Nanobody design against a PIN domain-containing protein

The target is a PIN domain-containing protein: MKLLIDTCTWLKLEMLNEDKLFDPLKIYDWMAIEITHQVLKELEYYNCKSIKEEKTKINPIENKRIYKNALGLNFDEADASILSFGRKSKSYIIVSEDGALLEYARINNFTALQLIDLFRIYFQKGLIESRKLYHLVKYLRKKKNITKRKRKEILEYREKSQLF

Starting nanobody (VHH), numbered sequentially along the chain: QVQLVETGGGLVQAGGSLRLSCAASGNNISKYDGGWYRQAPGKQRELVAAILPTGVTIYADSVQGRFTISRDNAKNAVYLQMNSLTPEDTAVYFCNAFRLDDDDYDGPENYWGQGTQVTVSS

Backbone model:
Amino acid sequence: MKLLIDTCTWLKLEMLNEDKLFDPLKIYDWMAIEITHQVLKELEYYNCKSIKEEKTKINPIENKRIYKNALGLNFDEADASILSFGRKSKSYIIVSEDGALLEYARINNFTALQLIDLFRIYFQKGLIESRKLYHLVKYLRKKKNITKRKRKEILEYREKSQLF
Amino acid sequence: QVQLVETGGGLVQAGGSLRLSCAASGNNISKYDGGWYRQAPGKQRELVAAILPTGVTIYADSVQGRFTISRDNAKNAVYLQMNSLTPEDTAVYFCNAFRLDDDDYDGPENYWGQGTQVTVSS
Repeated sequence: MKLLIDTCTWLKLEMLNEDKLFDPLKIYDWMAIEITHQVLKELEYYNCKSIKEEKTKINPIENKRIYKNALGLNFDEADASILSFGRKSKSYIIVSEDGALLEYARINNFTALQLIDLFRIYFQKGLIESRKLYHLVKYLRKKKNITKRKRKEILEYREKSQLF
Repeated sequence: QVQLVETGGGLVQAGGSLRLSCAASGNNISKYDGGWYRQAPGKQRELVAAILPTGVTIYADSVQGRFTISRDNAKNAVYLQMNSLTPEDTAVYFCNAFRLDDDDYDGPENYWGQGTQVTVSS
């Protein structure tokens, strides 16, 4: 089994790291972690540092029919590339914080989890402590998901601040 | 308040099968993570399998492909089908029901059964 993690989840892992709640390297302590080329391109665009590229396999699009159908439903290329793995539920678990992606996965019976689900599993496997799990859950329930648009705004603000 | 009772343990020869059952009472566990853990003598308790409310299943590497966790929400029960058993599967097996509190509550809800012995002879 492998975790296929989308862009918004990596951005949320970065936010958790910035707030000193979770070291993103610990996501690698259980299953093999994979992304798609399209997700990598977005992570580079958003200057996301939570991913450890040398520990992460990068995949091409898996099911081209599902990919094209997702594009036709207004998913971007990165989200569509993640969804293209949905029929490989014996090999892949999709990890997402995006409501539209999760809803599509639910309707099509794809295996998908959120970070809160992963942290519950990590606690049950003894990879994180009960106190850590409590703080992570409270944080995730209080914070809205960081969107790709919001991350772009943060990057633009940081660029302006560097000019001063 | 959740009470969990395991049944189906016993002695089986290597290569055999067992089905463990966990009956819950007190509250419905449909919104809980259902789990099976095991503890061999002198070892720490380890996760064997978990089933989330969404139906997603998780297995320890050592049991992947041989064991199947399932749930029946109408019967308020969690099951573990164990196939191709080996002596290394010998342990006490514990049922677990786990849920994080509501948004307004602290701490997880974590309930355990008393355990059932599984012994696999060579």

Every structure and effect described here comes from computational prediction, not from measurement.

The first variant combines L100W and D102E in the binder's CDR3, and it is predicted to strengthen binding. L100 lies against target R120, L133 and V137. The larger W100 covers target L133, Y134 and V137, a mostly nonpolar helical patch that plausibly suits an indole ring, and makes a backbone hydrogen bond to R120. Where D102 only grazes target R141, the longer E102 reaches target L140 and forms a backbone hydrogen bond with R141, although it sits near the target's acidic E97. Binder F98 also gains contact with target Q124, and binder D104 a backbone hydrogen bond to R141. Neither mutation can be credited alone, and both enter the parent sequence, the design on which subsequent variants are built.

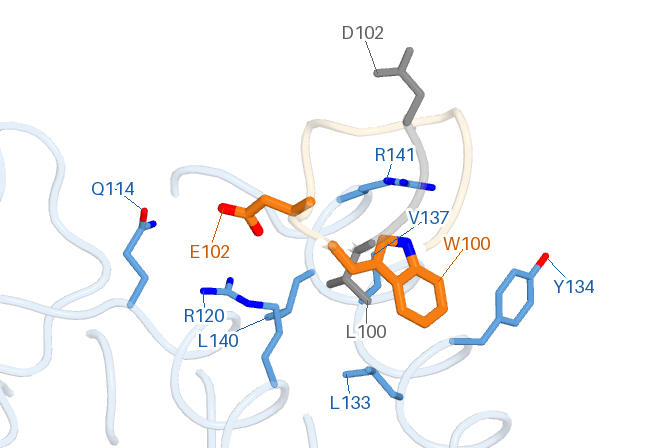
L100W and D102E near target R120, L133, Y134, V137, L140 and R141, with old side chains gray, new ones orange and target residues blue. Only one of the repeated predictions is pictured each time, with dashes for its possible hydrogen bonds; the text goes by what most predictions agree on, which may be fewer bonds.

Pairing L52V in CDR2 with F98N in CDR3 ranks far lower than the parent sequence. L52 normally rests on target D117 and I121, and F98 on target R120, F123, Q124 and L133. The variant cannot be placed reliably on the target. Both mutations remove nonpolar surface, a likely cause, but their effects cannot be separated.

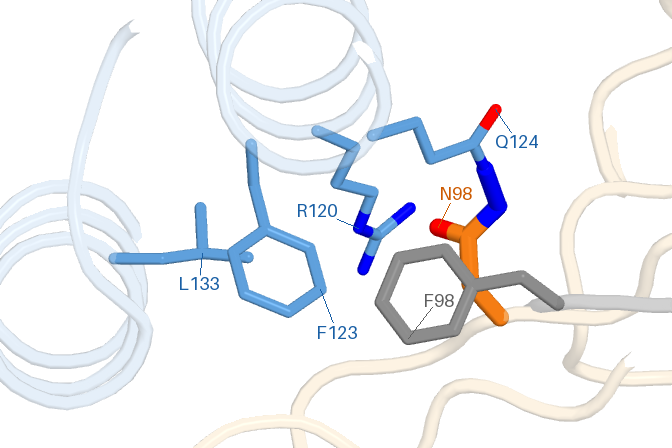
F98N with target R120, F123, Q124 and L133.

Y105W in CDR3 leaves predicted binding about the same. The tyrosine only brushes target R141, and the tryptophan finds no lasting contact, so a larger ring seems to add nothing. The parent sequence keeps Y105.

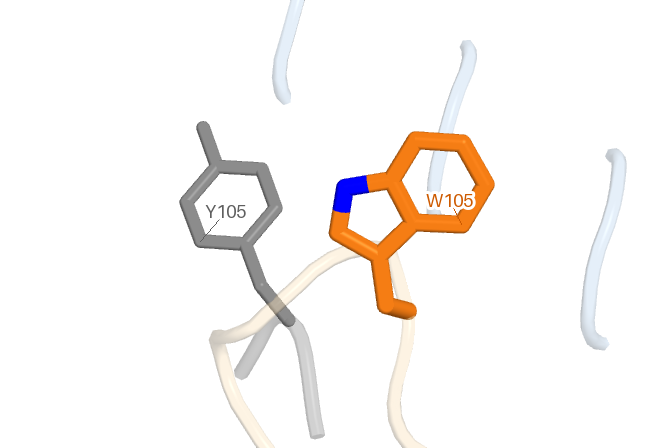
Y105W, with the old binder overlaid on the new pose and no target residue close enough to show.

Together, the CDR3 mutations F98Y and Y105V are expected to reduce affinity. Y98 keeps target R120 and F123 but loses Q124 and L133, while V105 settles against target R141 more closely than the tyrosine does. The added hydroxyl may fit poorly in the site that F98 occupies, though this pair does not isolate it.

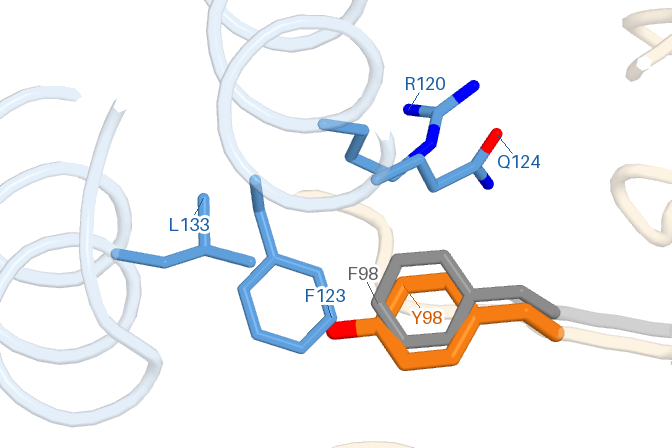
F98Y beside target R120, F123, Q124 and L133.

With E102K in CDR3, predicted binding is weaker. The lysine touches target R141 but lacks the glutamate's backbone hydrogen bond to it and its contact with target L140. Other contacts rearrange, and binder D33 loses a hydrogen bond to target Q124. Reversing the charge should relieve repulsion from target E97, but a positive side chain beside R141 may cost more than that saves.

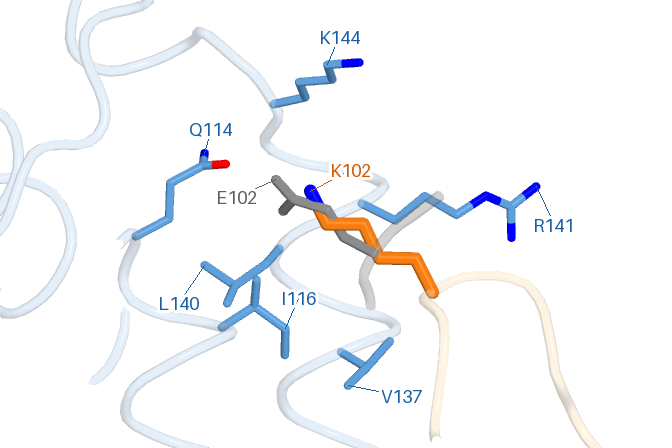
E102K among target Q114, I116, V137, L140, R141 and K144.

T54N in CDR2 ranks lower. Threonine sits against target L113, whereas asparagine only skims A112 and L113 in that target loop. Around target Q124, binder Y37 gains a hydrogen bond and binder L47 loses contact. Threonine's methyl group probably suits the leucine better than a polar amide does.

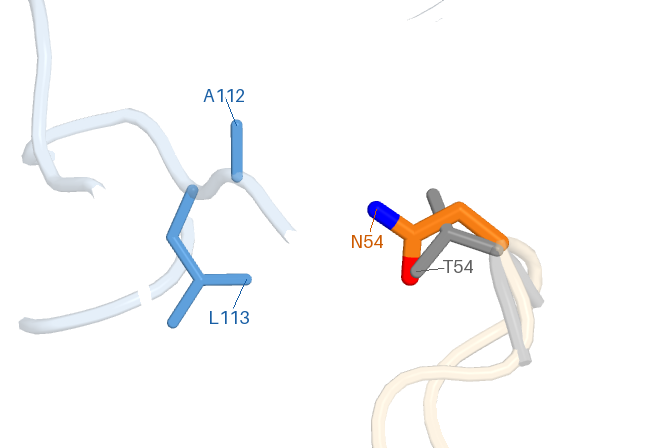
T54N near target A112 and L113, with the old binder overlaid on the new pose.

D33Y in CDR1 is predicted to weaken binding greatly. In the parent sequence, D33 forms a salt bridge with target R120 and a hydrogen bond with Q124, one helical turn further on. With tyrosine, no dependable binding pose emerges. A bulky neutral ring cannot supply that charge pairing, which likely explains the loss.

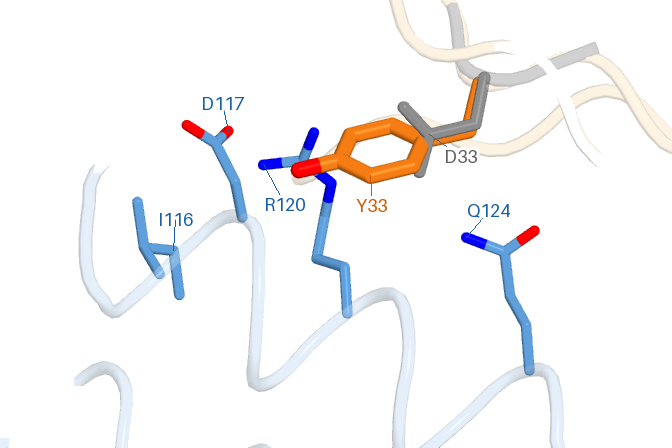
D33Y overlaid on the earlier pose, with target I116, D117, R120 and Q124.

N110R in CDR3 is expected to enhance affinity. The asparagine has no persistent contact with the target, while the arginine reaches target F123. Its long chain and flat, charged end are well suited to lying against an aromatic ring, which may account for the gain. R110 joins the parent sequence.

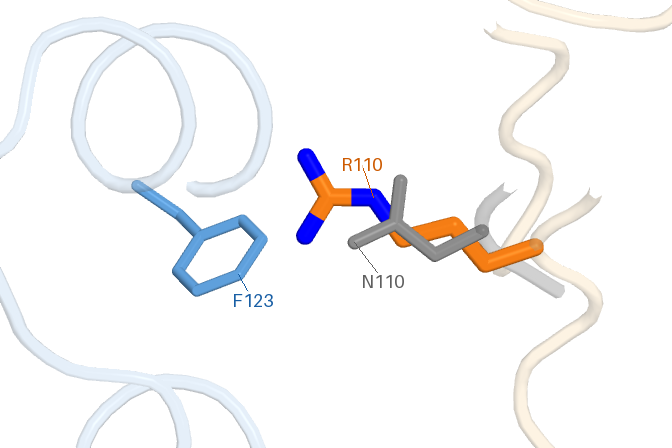
N110R beside target F123.

D104S in CDR3 ranks about level with the parent sequence and is not kept. The backbone hydrogen bond from D104 to target R141 gives way to a glancing contact, suggesting that this bond contributes little.

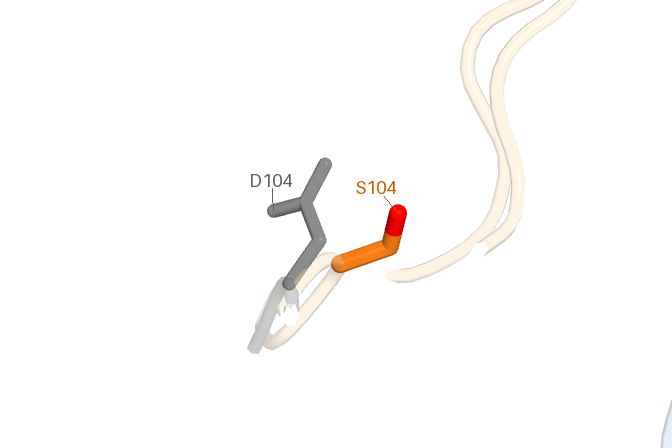
D104S, with no target residue near enough to draw.

Predicted binding is stronger with Y105E in CDR3. In the current parent sequence Y105 lies against target R141, whereas the glutamate hardly meets it. Elsewhere, binder Y59 gains a backbone hydrogen bond to target K125. Negative charge near the arginine may help at a distance, but no salt bridge appears, and the local contacts do not explain the gain. E105 is carried forward.

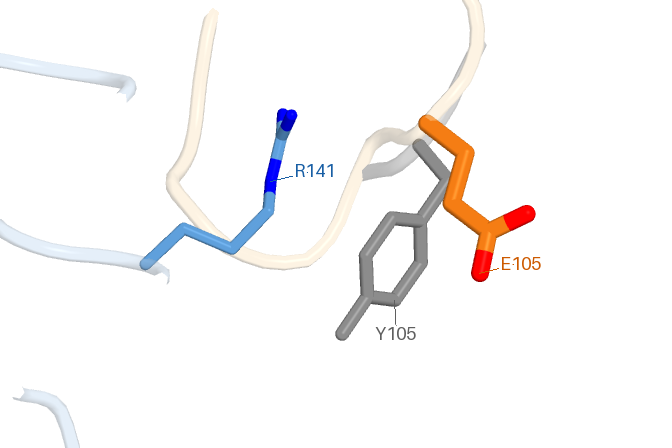
Y105E beside target R141.

I58Y in CDR2 ranks far lower. Isoleucine fits against target W30, I121 and K125. Tyrosine keeps the latter two and hydrogen bonds to K125, but it loses W30 and the binder shifts. Binder L52, T54 and V56 come away from target I121, L113 and I93, respectively, while binder Y37 gains a hydrogen bond to the backbone of target Q124. The ring seems too large for this site, and the new polar contacts apparently cannot replace the lost packing.

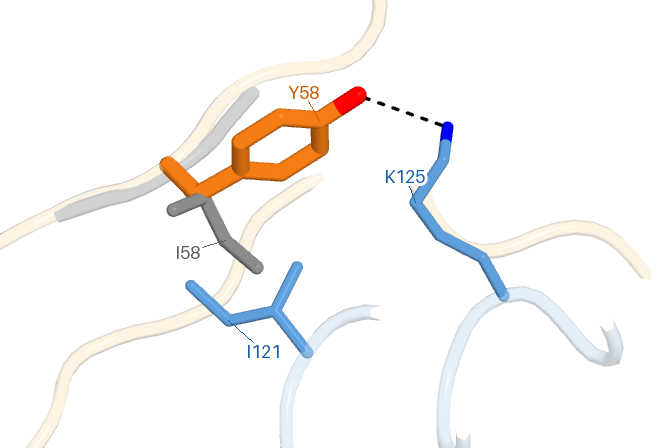
I58Y near target I121 and K125, with the old binder overlaid on the new pose.

Combining D33K in CDR1 with D101S in CDR3 is expected to reduce affinity sharply. The position of the binder on the target becomes uncertain. D101 has no stable target contact to lose, whereas K33 replaces the acidic partner of target R120 with a like charge. That reversal is the likelier cause, although it is not tested alone.

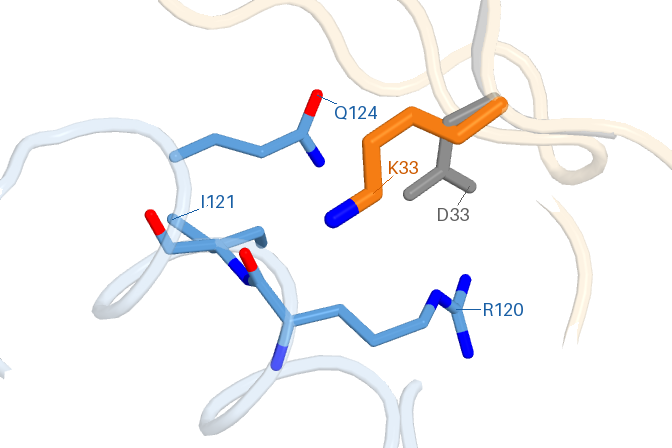
D33K overlaid on the earlier pose, with target R120, I121 and Q124.

For D33S in CDR1 with E105I in CDR3, predicted binding is much weaker, and there is again no reliable pose. Serine cannot form the salt bridge to target R120, and isoleucine removes the negative charge near target R141. Either mutation or both could contribute.

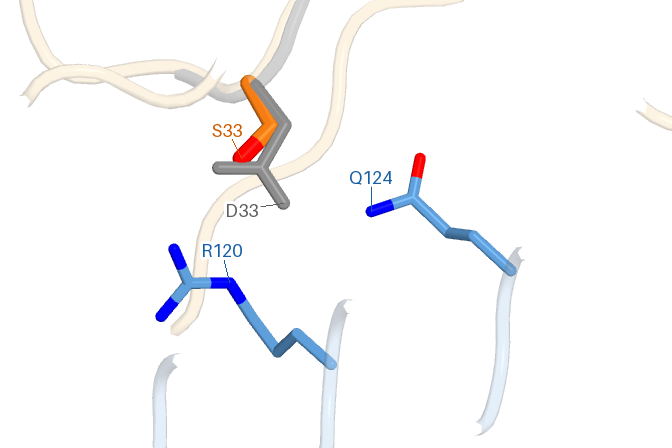
D33S overlaid on the earlier pose, with target R120 and Q124.

D33S combined with F98H in CDR3 ranks far below the parent sequence. The binder adopts a different pose, in which S33 and H98 both hydrogen bond to target E159 and H98 touches target Q162. Since D33 and F98 each engage target R120 and Q124, changing both probably releases the binder from that helix.

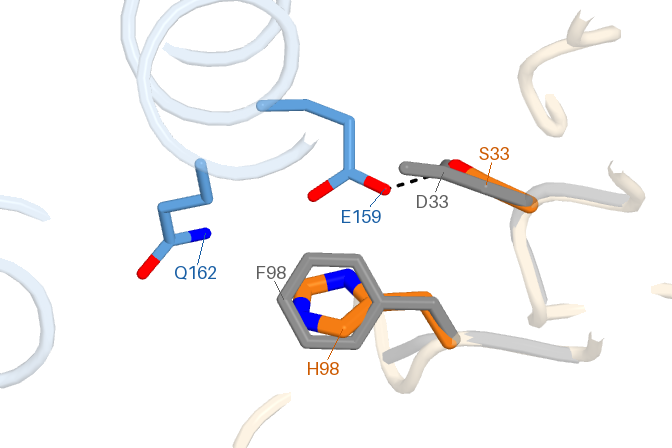
D33S and F98H near target E159 and Q162, with the old binder overlaid on the new pose.

Y59T in CDR2 is predicted to weaken binding. The backbone hydrogen bond to target K125 is lost, leaving only a faint contact. Threonine has the same backbone groups, so the tyrosine side chain may act indirectly by holding this segment in position.

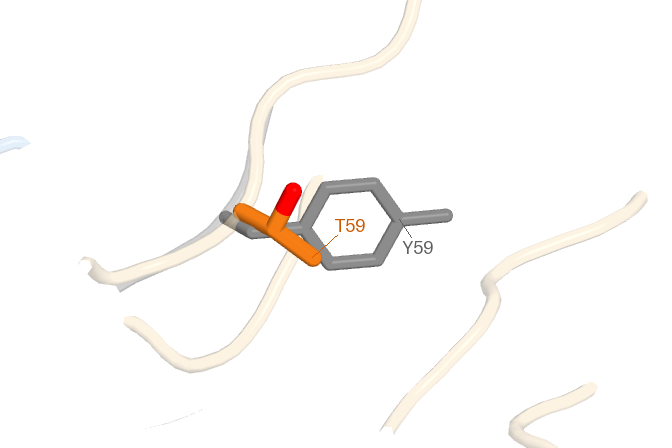
Y59T, with no target residue near enough to draw.

T54W in CDR2 together with E102Y in CDR3 is expected to reduce affinity greatly. W54 keeps target L113 and adds D117. Y102 retains its contacts with target L140 and R141 and adds I116 and K144, but binder Y59 loses its backbone hydrogen bond to target K125. These contacts do not readily explain so large a drop. Crowding by the rings, or the loss of an acid beside basic target residues, may be involved.

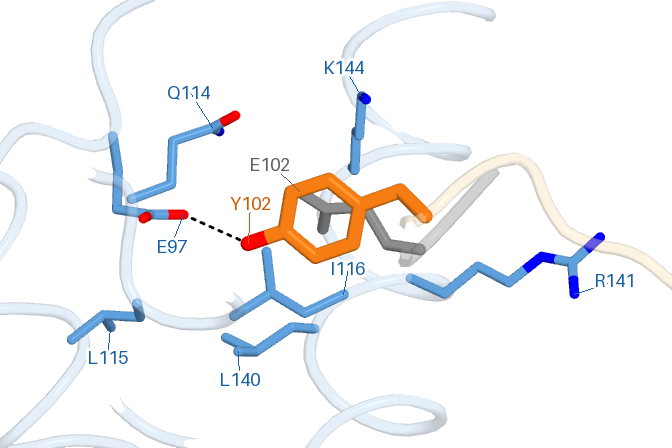
E102Y among target E97, I116, L140, R141 and K144.

D33Q in CDR1 ranks far lower. The aspartate's links to target R120 and Q124 give way to a complex with no trustworthy pose. Glutamine can still form hydrogen bonds but is longer and neutral, so polarity alone appears insufficient here.

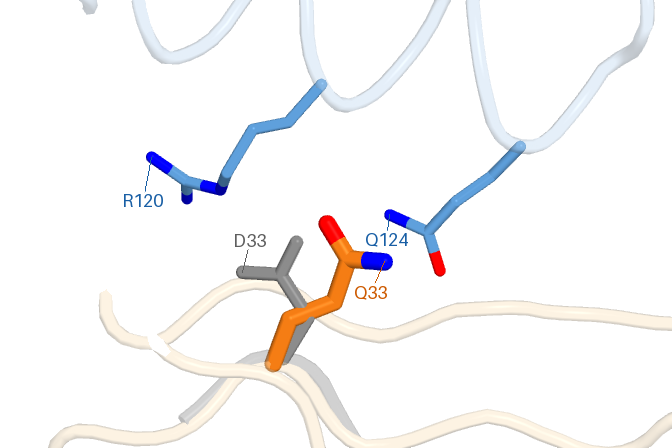
D33Q overlaid on the earlier pose, with target R120 and Q124.

The best design carries L100W, D102E, Y105E and N110R. It ranks far higher than the starting nanobody, and its interface is predicted with confidence.

Final sequence: QVQLVETGGGLVQAGGSLRLSCAASGNNISKYDGGWYRQAPGKQRELVAAILPTGVTIYADSVQGRFTISRDNAKNAVYLQMNSLTPEDTAVYFCNAFRWDEDDEDGPERYWGQGTQVTVSS

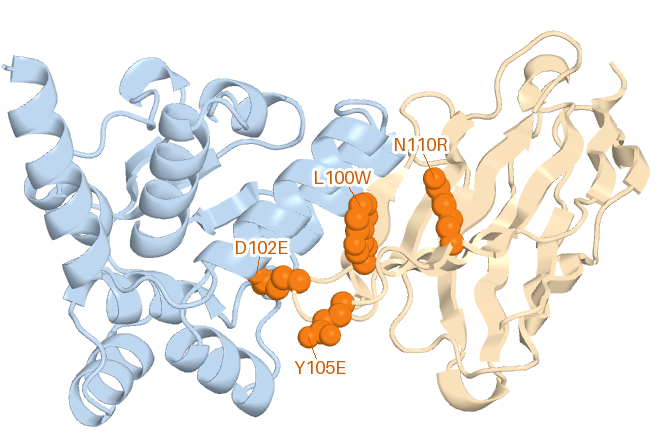
The whole final complex, with the target pale blue, the binder pale orange and side chains that differ from the start as orange spheres.

The predictions favor a binder that meets target R120 and Q124 with an aspartate at position 33 and a phenylalanine at 98. Every variant that replaces either ranks lower, though F98 is only changed alongside other mutations. In CDR2, they favor the moderately sized L52, T54, V56 and I58 over the nonpolar surface formed by target W30, I93, L113 and I121, with binder Y59 and framework L47 beside target K125.

In CDR3, the preferred side chains include a tryptophan at 100 against target L133, Y134 and V137, introduced together with a glutamate at 102, and an arginine at 110 against target F123. The binder's acidic stretch from 102 to 105 faces the target's basic R141 and K144, with a salt bridge from binder D103 to K144, although position 104 tolerates serine. The predictions argue against neutral or positive residues at 33, lysine at 102, a bulky ring at 58, asparagine at 54, threonine at 59, and large aromatics placed at 54 and 102 together.